The target is a dinitrogenase iron-molybdenum cofactor biosynthesis domain-containing protein from Desulfuromonas sp.

Target sequence: MKDTAQTETTYTNIAVPYYGSMARPGRGFESIYILASTCAETGIVEDTRIETWTGRSARELAAWLADKKVSGIIADGFSLALEKALNSLNIWSHQEAPGEVHDVIERHWRHMVKAA

Starting nanobody binder, numbered sequentially along the chain: EVQLVESGGGLVQAGGSLRLSCAASGFTFSDYAMYWYRQAPGKEREWVAAIAIDGWPIYADSVKGRFTISRDNSKNTVYLQMNSLKPEDTAVYYCNVGLPDSYGRGRDYWGQGTQVTVSS

A model of the two together, with the target as the first chain:
């Protein structure tokens, strides 16, 4: 029986901007994002899907990510405006070198575990 | 220790209004955005509205212009004013906050929900 337990999910969604023909972190104005459902405890990617964003501003992007229930975004850079908009909605941002989306996410999770 | 408690739900005729409240405890309320979701029977939970740390409100298209989210940091409370209610707004409404764990990863916390029923 659960009395005060208010947490249910062990998964989190991570966004990675994608352009053209291969998965890579983007520059914050990309139209295509890979959304990865990851196990919160292990960082293992359980599922991915591709979503298209058609907005024009940092706040619009942050709001769109919030609508997709994204907890964090990994890209090869972020403008100050985008970082502020994301943080204001509890969405973390992390810079990683370009690479395959699966590898980029796993690298990030490995750093988080070791830093603990 | 994180607790979110929704209230203010009930039965209302179409076109009517309700105001939901969510009392929060167990974290520094003013440091985080607060979210409202809803879930109708047999459907997935869907996002309704959010209010950013700085008070910037954002809404799902289906409620824009009818619902207003607000917060009172002195009372650790977030509100959802729902006007011009429609039968399709019938759902259990949930308050939500994502907080970092000890590794900085987000973890979702949910309230028990409050039922809103809109009769035609």
């Amino acid at each position: 029986m659960k009395d005060t337990a208010q947490t249910e999910t062990t998964y989190t969604n991570i966004a990675v901007p994608y352009y053209g023909s291969m998965a890579r972190p983007g520059r914050g104005f990309e139209s295509i994002y890979i959304l990865a459902s990851t196990c919160a405890e292990t960082g293992i990617v359980e599922d991915t899907r591709i979503e298209t964003w058609t907005g024009r501003s940092a706040r619009e992007l942050a709001a769109w990510l919030a609508d997709k229930k994204v907890s964090g975004i990994i890209a090869d850079g972020f403008s100050l405006a985008l970082e502020k908009a994301l943080n204001s909605l509890n969405i973390w941002s992390h810079q990683e070198a370009p690479g395959e989306v699966h590898d980029v996410i796993e690298r990030h999770w490995r750093h988080m575990v070791k830093a603990a | 220790e994180v607790q979110l408690v929704e209230s203010g739900g009930g039965l209302v005729q179409a076109g009517g209004s309700l105001r939901l409240s969510c009392a929060a405890s167990g974290f520094t309320f003013s440091d985080y955005a607060m979210y409202w979701y809803r879930q109708a029977p047999g459907k997935e939970r869907e996002w309704v509205a959010a209010i950013a740390i700085d008070g910037w409100p954002i809404y799902a298209d289906s409620v824009k212009g009818r619902f207003t989210i607000s917060r009172d940091n002195s009372k650790n409370t977030v509100y959802l004013q729902m006007n011009s209610l429609k039968p399709e707004d019938t759902a259990v409404y949930y308050c939500n906050v994502g907080l970092p764990d000890s590794y900085g990863r987000g973890r979702d916390y949910w309230g028990q929900g409050t039922q809103v029923t809109v009769s035609s």

All structures and binding effects described here are computed predictions, and none has been measured.

Is binding worse or better with Ala52→Leu and Tyr103→Ile, given that the binder's Ala52 in CDR2 rests on target Ser88 and its Tyr103 in CDR3 on target Val113 and Ala116? Far worse, the prediction says. The mutant has no reliable docked position. Leucine may crowd the helix around target Ser88, but the two substitutions cannot be judged separately. The starting design remains the baseline.

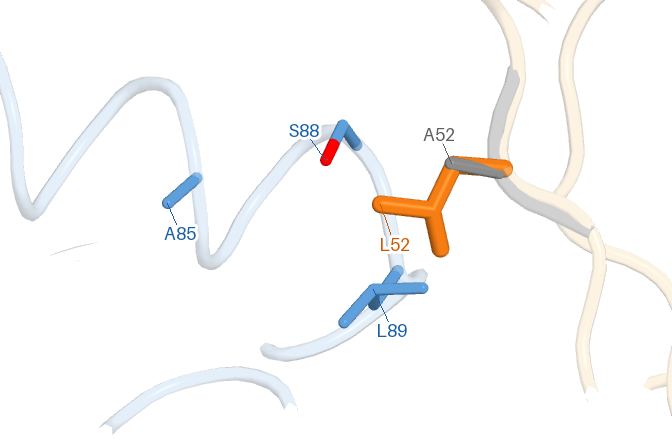
Ala52→Leu is overlaid on the baseline pose, with the old side chain gray, the new one orange and target Ala85, Ser88 and Leu89 blue. Only one of the repeated predictions is pictured each time, with dashes for its possible hydrogen bonds; a bond that most other predictions lack is treated as absent in the text.

Would one anticipate a drop in predicted binding from Gly106→Arg, which replaces a CDR3 glycine that only grazes target Trp92? Yes, weaker binding is predicted, and the baseline stands. Arg106 lies against target Ser71 and makes a backbone hydrogen bond to it, while other hydrogen bonds appear elsewhere. However, its positive charge sits near target Lys69, and binder Tyr103 leaves target Ala116. These costs may outweigh the gains.

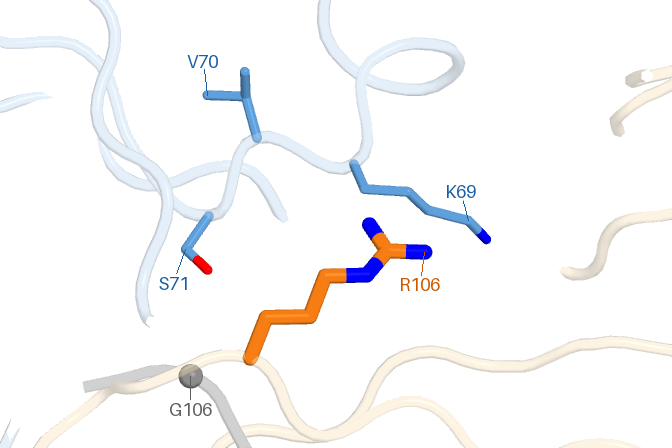
Gly106→Arg is shown with target Lys69, Val70 and Ser71.

Does binding rise after Trp56→Phe, where the CDR2 tryptophan lies across target Arg59, Ala63 and Leu89? No, it is predicted to fall sharply, so tryptophan stays. The mutant cannot be placed on the target with confidence. An aromatic ring alone seems insufficient here, perhaps because it takes the larger indole to span these helical residues.

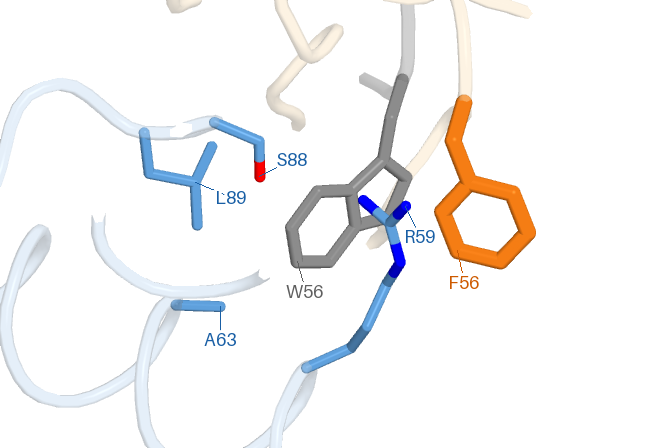
Trp56→Phe is shown with target Arg59, Ala63, Ser88 and Leu89.

Good or bad for binding: Tyr35→Ala, Gly98→Phe and Tyr103→Trp? In CDR1, Tyr35 touches target Ala66 and hydrogen-bonds to the backbone of target Leu89. In CDR3, Gly98 skims target Asn90, and Tyr103 meets target Val113 and Ala116. The predicted effect is very bad, and the baseline holds. No dependable complex emerges. Removing one ring and adding bulk at two other sites could each spoil the fit.

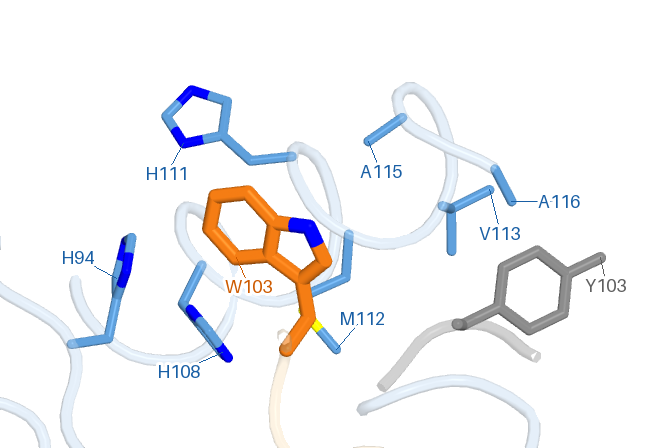
Tyr103→Trp is overlaid on the baseline pose near target Met112, Val113 and Ala116.

Is binding worse or better when Gly106→Arg, beside target Trp92, comes with Pro100→Leu, at a CDR3 proline that has no lasting target contact? Better in the prediction, and this mutant becomes the baseline. Leu100 settles against target Asn90 and binder Tyr103 reaches target Met112, although Arg106 is still near the like charge of target Lys69. Since arginine alone fares worse, leucine makes the difference in this pairing, possibly through its new contact or by freeing the loop from proline's constraint.

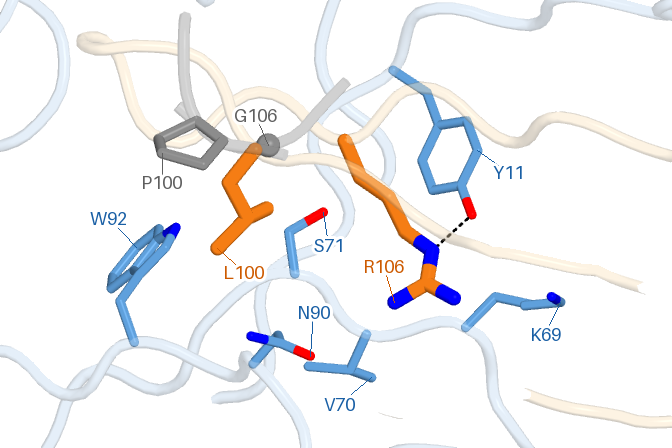
Gly106→Arg and Pro100→Leu are shown with target Lys69, Ser71, Asn90 and Trp92.

Would one expect the CDR3 mutant carrying Leu100→Val, Asp108→Tyr and Tyr109→Leu to bind less well? In the baseline, Leu100 touches target Asn90, Asp108 forms a salt bridge with target Lys69, and Tyr109 leans on target Gln6. Yes, much weaker binding is expected, and none of these is kept. All three new side chains merely brush the target, and the salt bridge is gone. Lost charge pairing and looser packing probably both contribute.

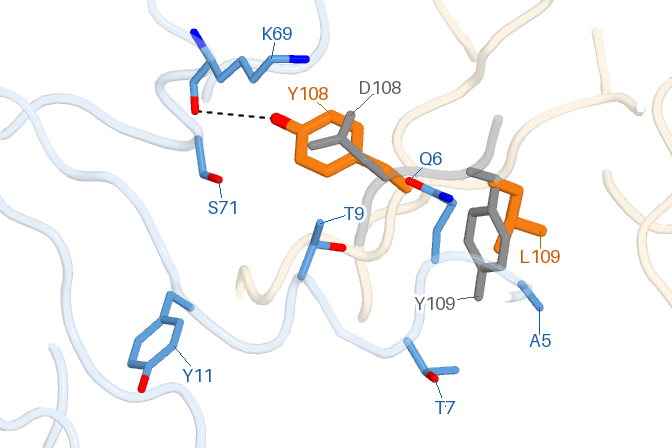
Asp108→Tyr and Tyr109→Leu are shown with target Ala5, Gln6, Thr9, Lys69 and Ser71.

Does binding rise after Leu100→Asp and Tyr103→Arg, which replace the leucine on target Asn90 and the tyrosine on target Trp109, Met112, Val113 and Ala116? No, predicted binding falls, and the baseline is unchanged. Asp100 makes no stable contact, and Arg103 retains only target Ala116. Charged side chains seem poor replacements for this packing, particularly against a nonpolar helix face, though their separate costs are unknown.

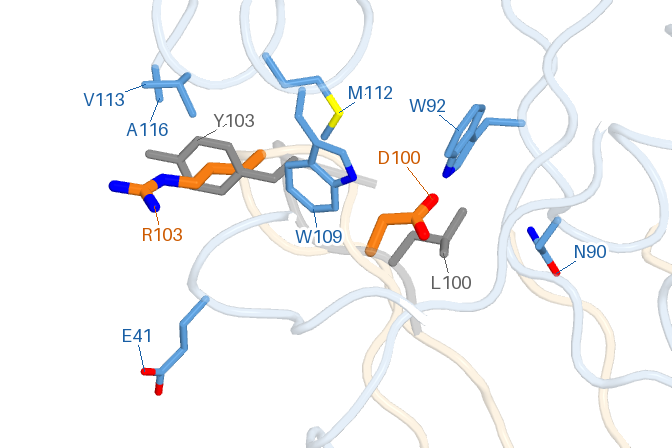
Tyr103→Arg and Leu100→Asp are shown with target Asn90, Trp109, Met112, Val113 and Ala116.

Is Ile53→Lys good or bad for binding, at a CDR2 residue that rests on target Ser88 and shares a backbone-to-backbone hydrogen bond with it? Neither, as modelled, so isoleucine stays. Lys53 keeps both interactions and adds packing and hydrogen bonds with target Asn87, but binder Asp54 loses its salt bridge to target Arg59. The gains and the loss may roughly cancel.

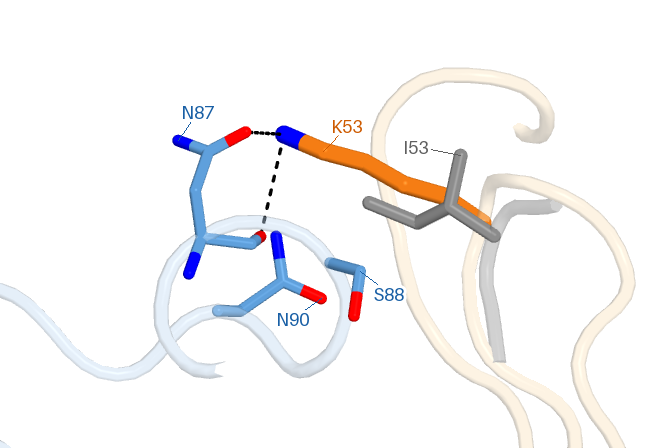
Ile53→Lys is shown with target Asn87, Ser88 and Asn90.

Is binding worse or better with Leu100→Glu and Arg106→Asp, where leucine contacts target Asn90 and arginine sits near the positive target Lys69? It is predicted to be far worse, and both substitutions are dropped. An acid near lysine looks attractive on paper, but there is no trustworthy bound structure to show such a pair. Losing the helpful Leu100 could mask any benefit of reversing the charge.

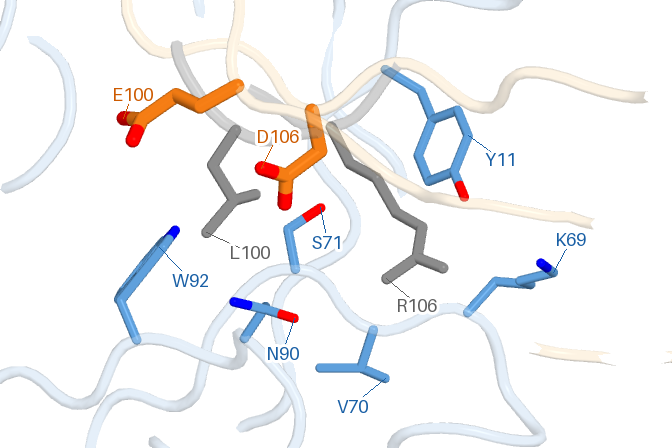
Arg106→Asp and Leu100→Glu are overlaid on the baseline pose near target Lys69, Ser71, Asn90 and Trp92.

Would one anticipate a drop in predicted binding from Ala52→Trp and Ile58→Tyr in CDR2, where alanine nestles against target Ser88 and Leu89, and isoleucine against target Ala63 and Leu89? Yes, far weaker binding is predicted, so the baseline stays. The mutant's placement is uncertain. Both substitutions add large rings around target Leu89, where there may be too little room for them.

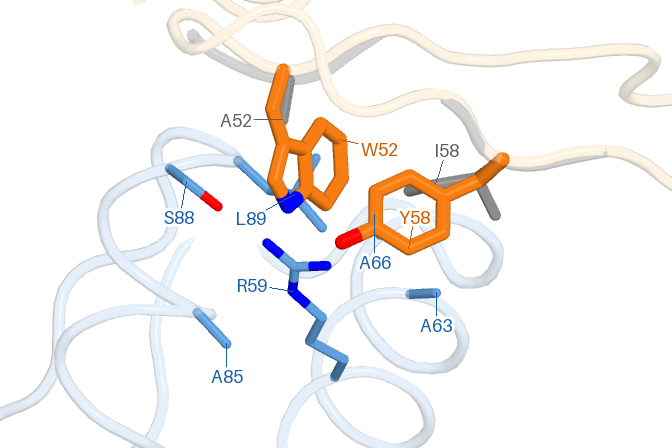
Ala52→Trp and Ile58→Tyr are overlaid on the baseline pose near target Ala63, Ser88 and Leu89.

Does binding rise after Tyr103→Leu, which removes the ring covering target Trp109, Met112, Val113 and Ala116? Yes, it is predicted to rise, and this mutant is the new baseline. Leu103 touches only target Trp109 and Met112, while binder Leu100 gains contact with target Trp92. A compact nonpolar side chain may let CDR3 seat better as a whole, even though it covers less of the helix.

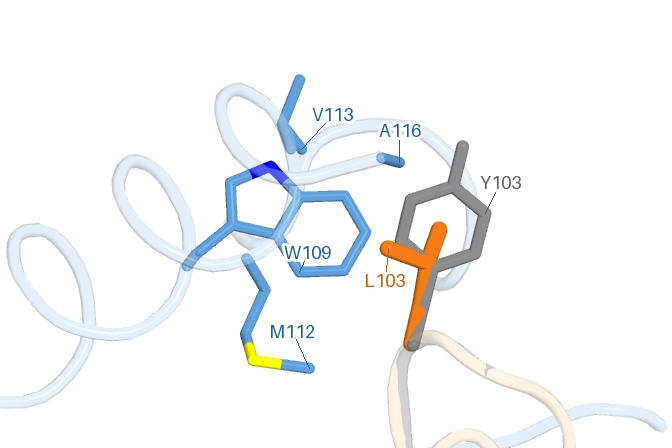
Tyr103→Leu is shown with target Trp109, Met112, Val113 and Ala116.

Good or bad for binding: Ala33→His, Ile53→Tyr and Ile58→Met? Ala33 in CDR1 touches target Leu89 and makes a backbone hydrogen bond to target Asn90. Ile53 pairs with the backbone of target Ser88, and Ile58 contacts target Ala63 and Leu89. The computed effect is very bad, and nothing carries forward. No convincing binding arrangement is found. Added bulk may disturb this close approach, but no single substitution can be blamed.

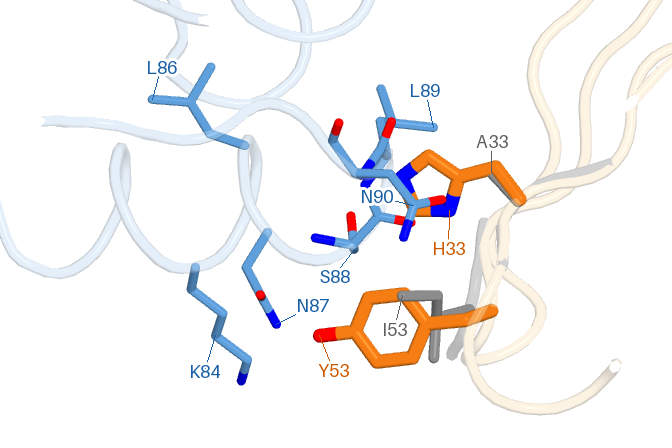
Ala33→His and Ile53→Tyr are overlaid on the baseline pose near target Asn87, Ser88, Leu89 and Asn90.

Is binding worse or better with Trp56→Gln and Leu103→Tyr, when tryptophan spans target Arg59, Ala63 and Leu89, and leucine meets target Trp109 and Met112? Worse, by prediction, leaving the baseline in place. Gln56 holds only target Arg59, and Tyr103 lies on target Met112 and Ala116. Binder Asp54 loses its salt bridge, and Leu100 leaves target Trp92. Both substitutions plausibly cost something, since one shrinks a broad contact and the other undoes an improvement.

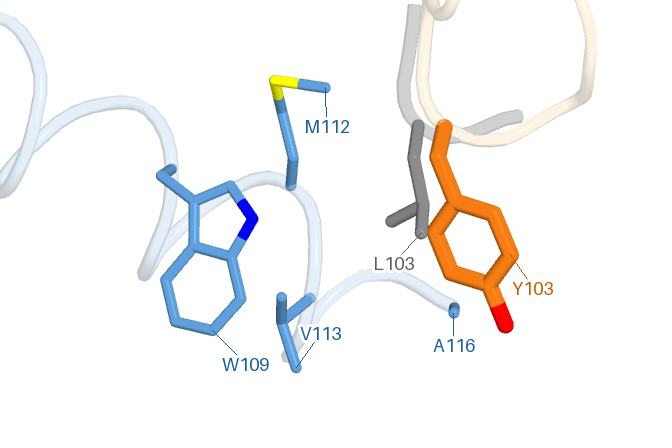
Leu103→Tyr is shown with target Trp109, Met112, Val113 and Ala116.

Would one expect Asp54→Thr, Arg106→Ile and Asp108→Tyr together to weaken binding? The two aspartates form salt bridges with target Arg59 and Lys69, respectively, and Asp108 also hydrogen-bonds to target Thr9 and Tyr11. Arg106 now bonds to the backbones of target Tyr11 and Asn90. Yes, much weaker binding is expected, and the mutant is set aside. It has no well-defined position on the target. Removing both acidic partners of the target's positive residues is one plausible cause.

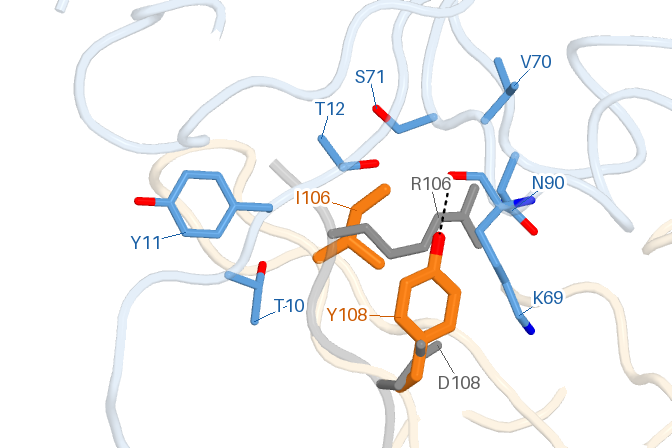
Arg106→Ile and Asp108→Tyr are shown with target Tyr11, Lys69, Ser71 and Asn90.

Does binding rise after Pro57→Thr, Asp101→Gly and Arg105→Ile? Pro57 in CDR2 and Asp101 in CDR3 have no consistent target contact, while Arg105 lies along target Thr10 and Ala40 and hydrogen-bonds to the latter's backbone. Yes, modelled binding rises, and all three substitutions join the baseline. Ile105 fits against target Thr12, Ala40 and Trp109, whereas Thr57 and Gly101 still lack steady contacts.

The binder also shifts. Its framework Tyr37 gains a hydrogen bond to target Asp67, Asp54 trades its salt bridge for a hydrogen bond to target Ser88, and Leu103 leaves target Trp109. Isoleucine may suit its largely nonpolar surroundings, but the other substitutions could matter as much by reshaping their loops.

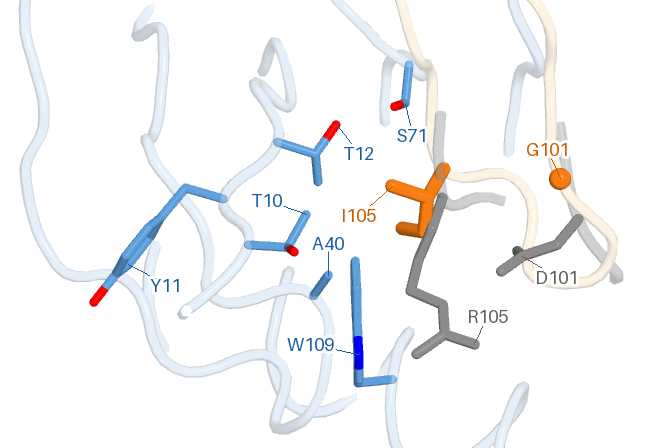
Arg105→Ile and Asp101→Gly are shown with target Thr10, Thr12, Ala40 and Trp109.

Are Tyr35→Leu, Gly104→Glu and Arg106→Ser good or bad for binding? Tyr35 touches target Ala66, and the backbone of Gly104 in CDR3 hydrogen-bonds to target Ser71 and Trp92. Arg106 runs along target Lys69, Val70 and Ser71, with a backbone hydrogen bond to that serine. They are very bad in the prediction, and the baseline stands. The docking is too uncertain to reveal new contacts. Glutamate may distort a turn that needs glycine, while the smaller residues may give up packing.

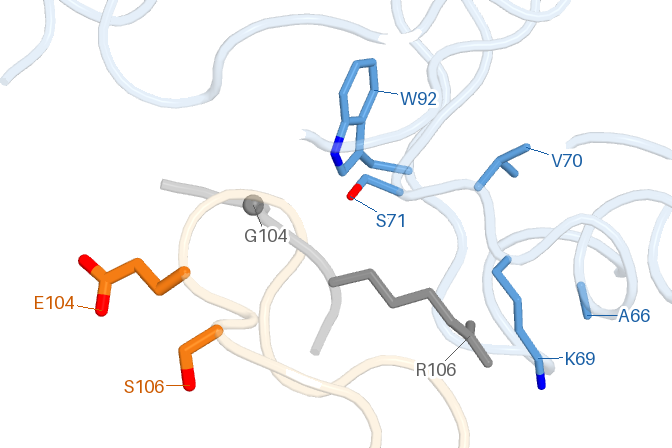
Arg106→Ser and Gly104→Glu are overlaid on the baseline pose near target Lys69, Val70, Ser71 and Trp92.

The best design overall carries Pro57→Thr, Pro100→Leu, Asp101→Gly, Tyr103→Leu, Arg105→Ile and Gly106→Arg. It is predicted to bind far better than the start, and its interface is modelled with confidence.

Final sequence: EVQLVESGGGLVQAGGSLRLSCAASGFTFSDYAMYWYRQAPGKEREWVAAIAIDGWTIYADSVKGRFTISRDNSKNTVYLQMNSLKPEDTAVYYCNVGLLGSLGIRRDYWGQGTQVTVSS

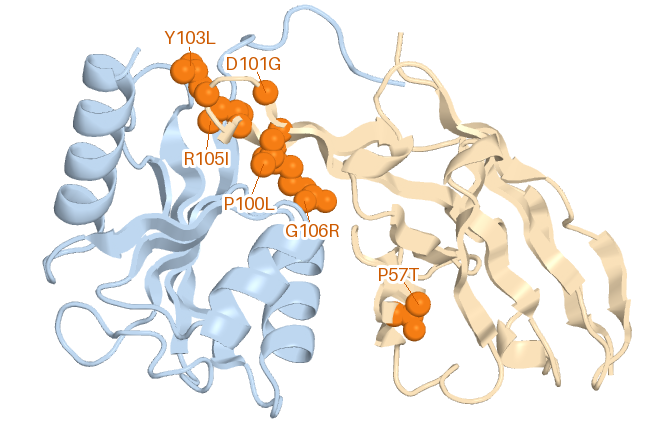
The whole final complex shows the target in pale blue, the binder in pale orange and the side chains that differ from the start as orange spheres.

The predictions favor a binder that fits closely around target Ser88, Leu89 and Asn90. That fit uses small residues at binder positions 33 and 52, backbone hydrogen bonds from 31, 33 and 53, and tryptophan at 56, where phenylalanine falls far short. Position 53 accepts lysine as well as isoleucine. Binder Tyr35 and Ile58 cover the neighboring helix at target Ala66 and Ala63.

In CDR3, the predictions favor aliphatic side chains: Leu100 on target Asn90, Leu103 on target Met112 and, with less direct evidence, Ile105 among target Thr12, Ala40 and Trp109. They also favor keeping Gly104 with its backbone hydrogen bonds, and Asp108 paired with target Lys69. Arg106 lies along that lysine's loop in the final design, but is unfavorable when introduced alone.

The changes to avoid are extra bulk around target Leu89, a smaller residue at binder position 35 or 56, an acid at 100 and loss of the acid at 108. Apart from position 56, these warnings rest on mutants with several substitutions, so they are less certain for any one site.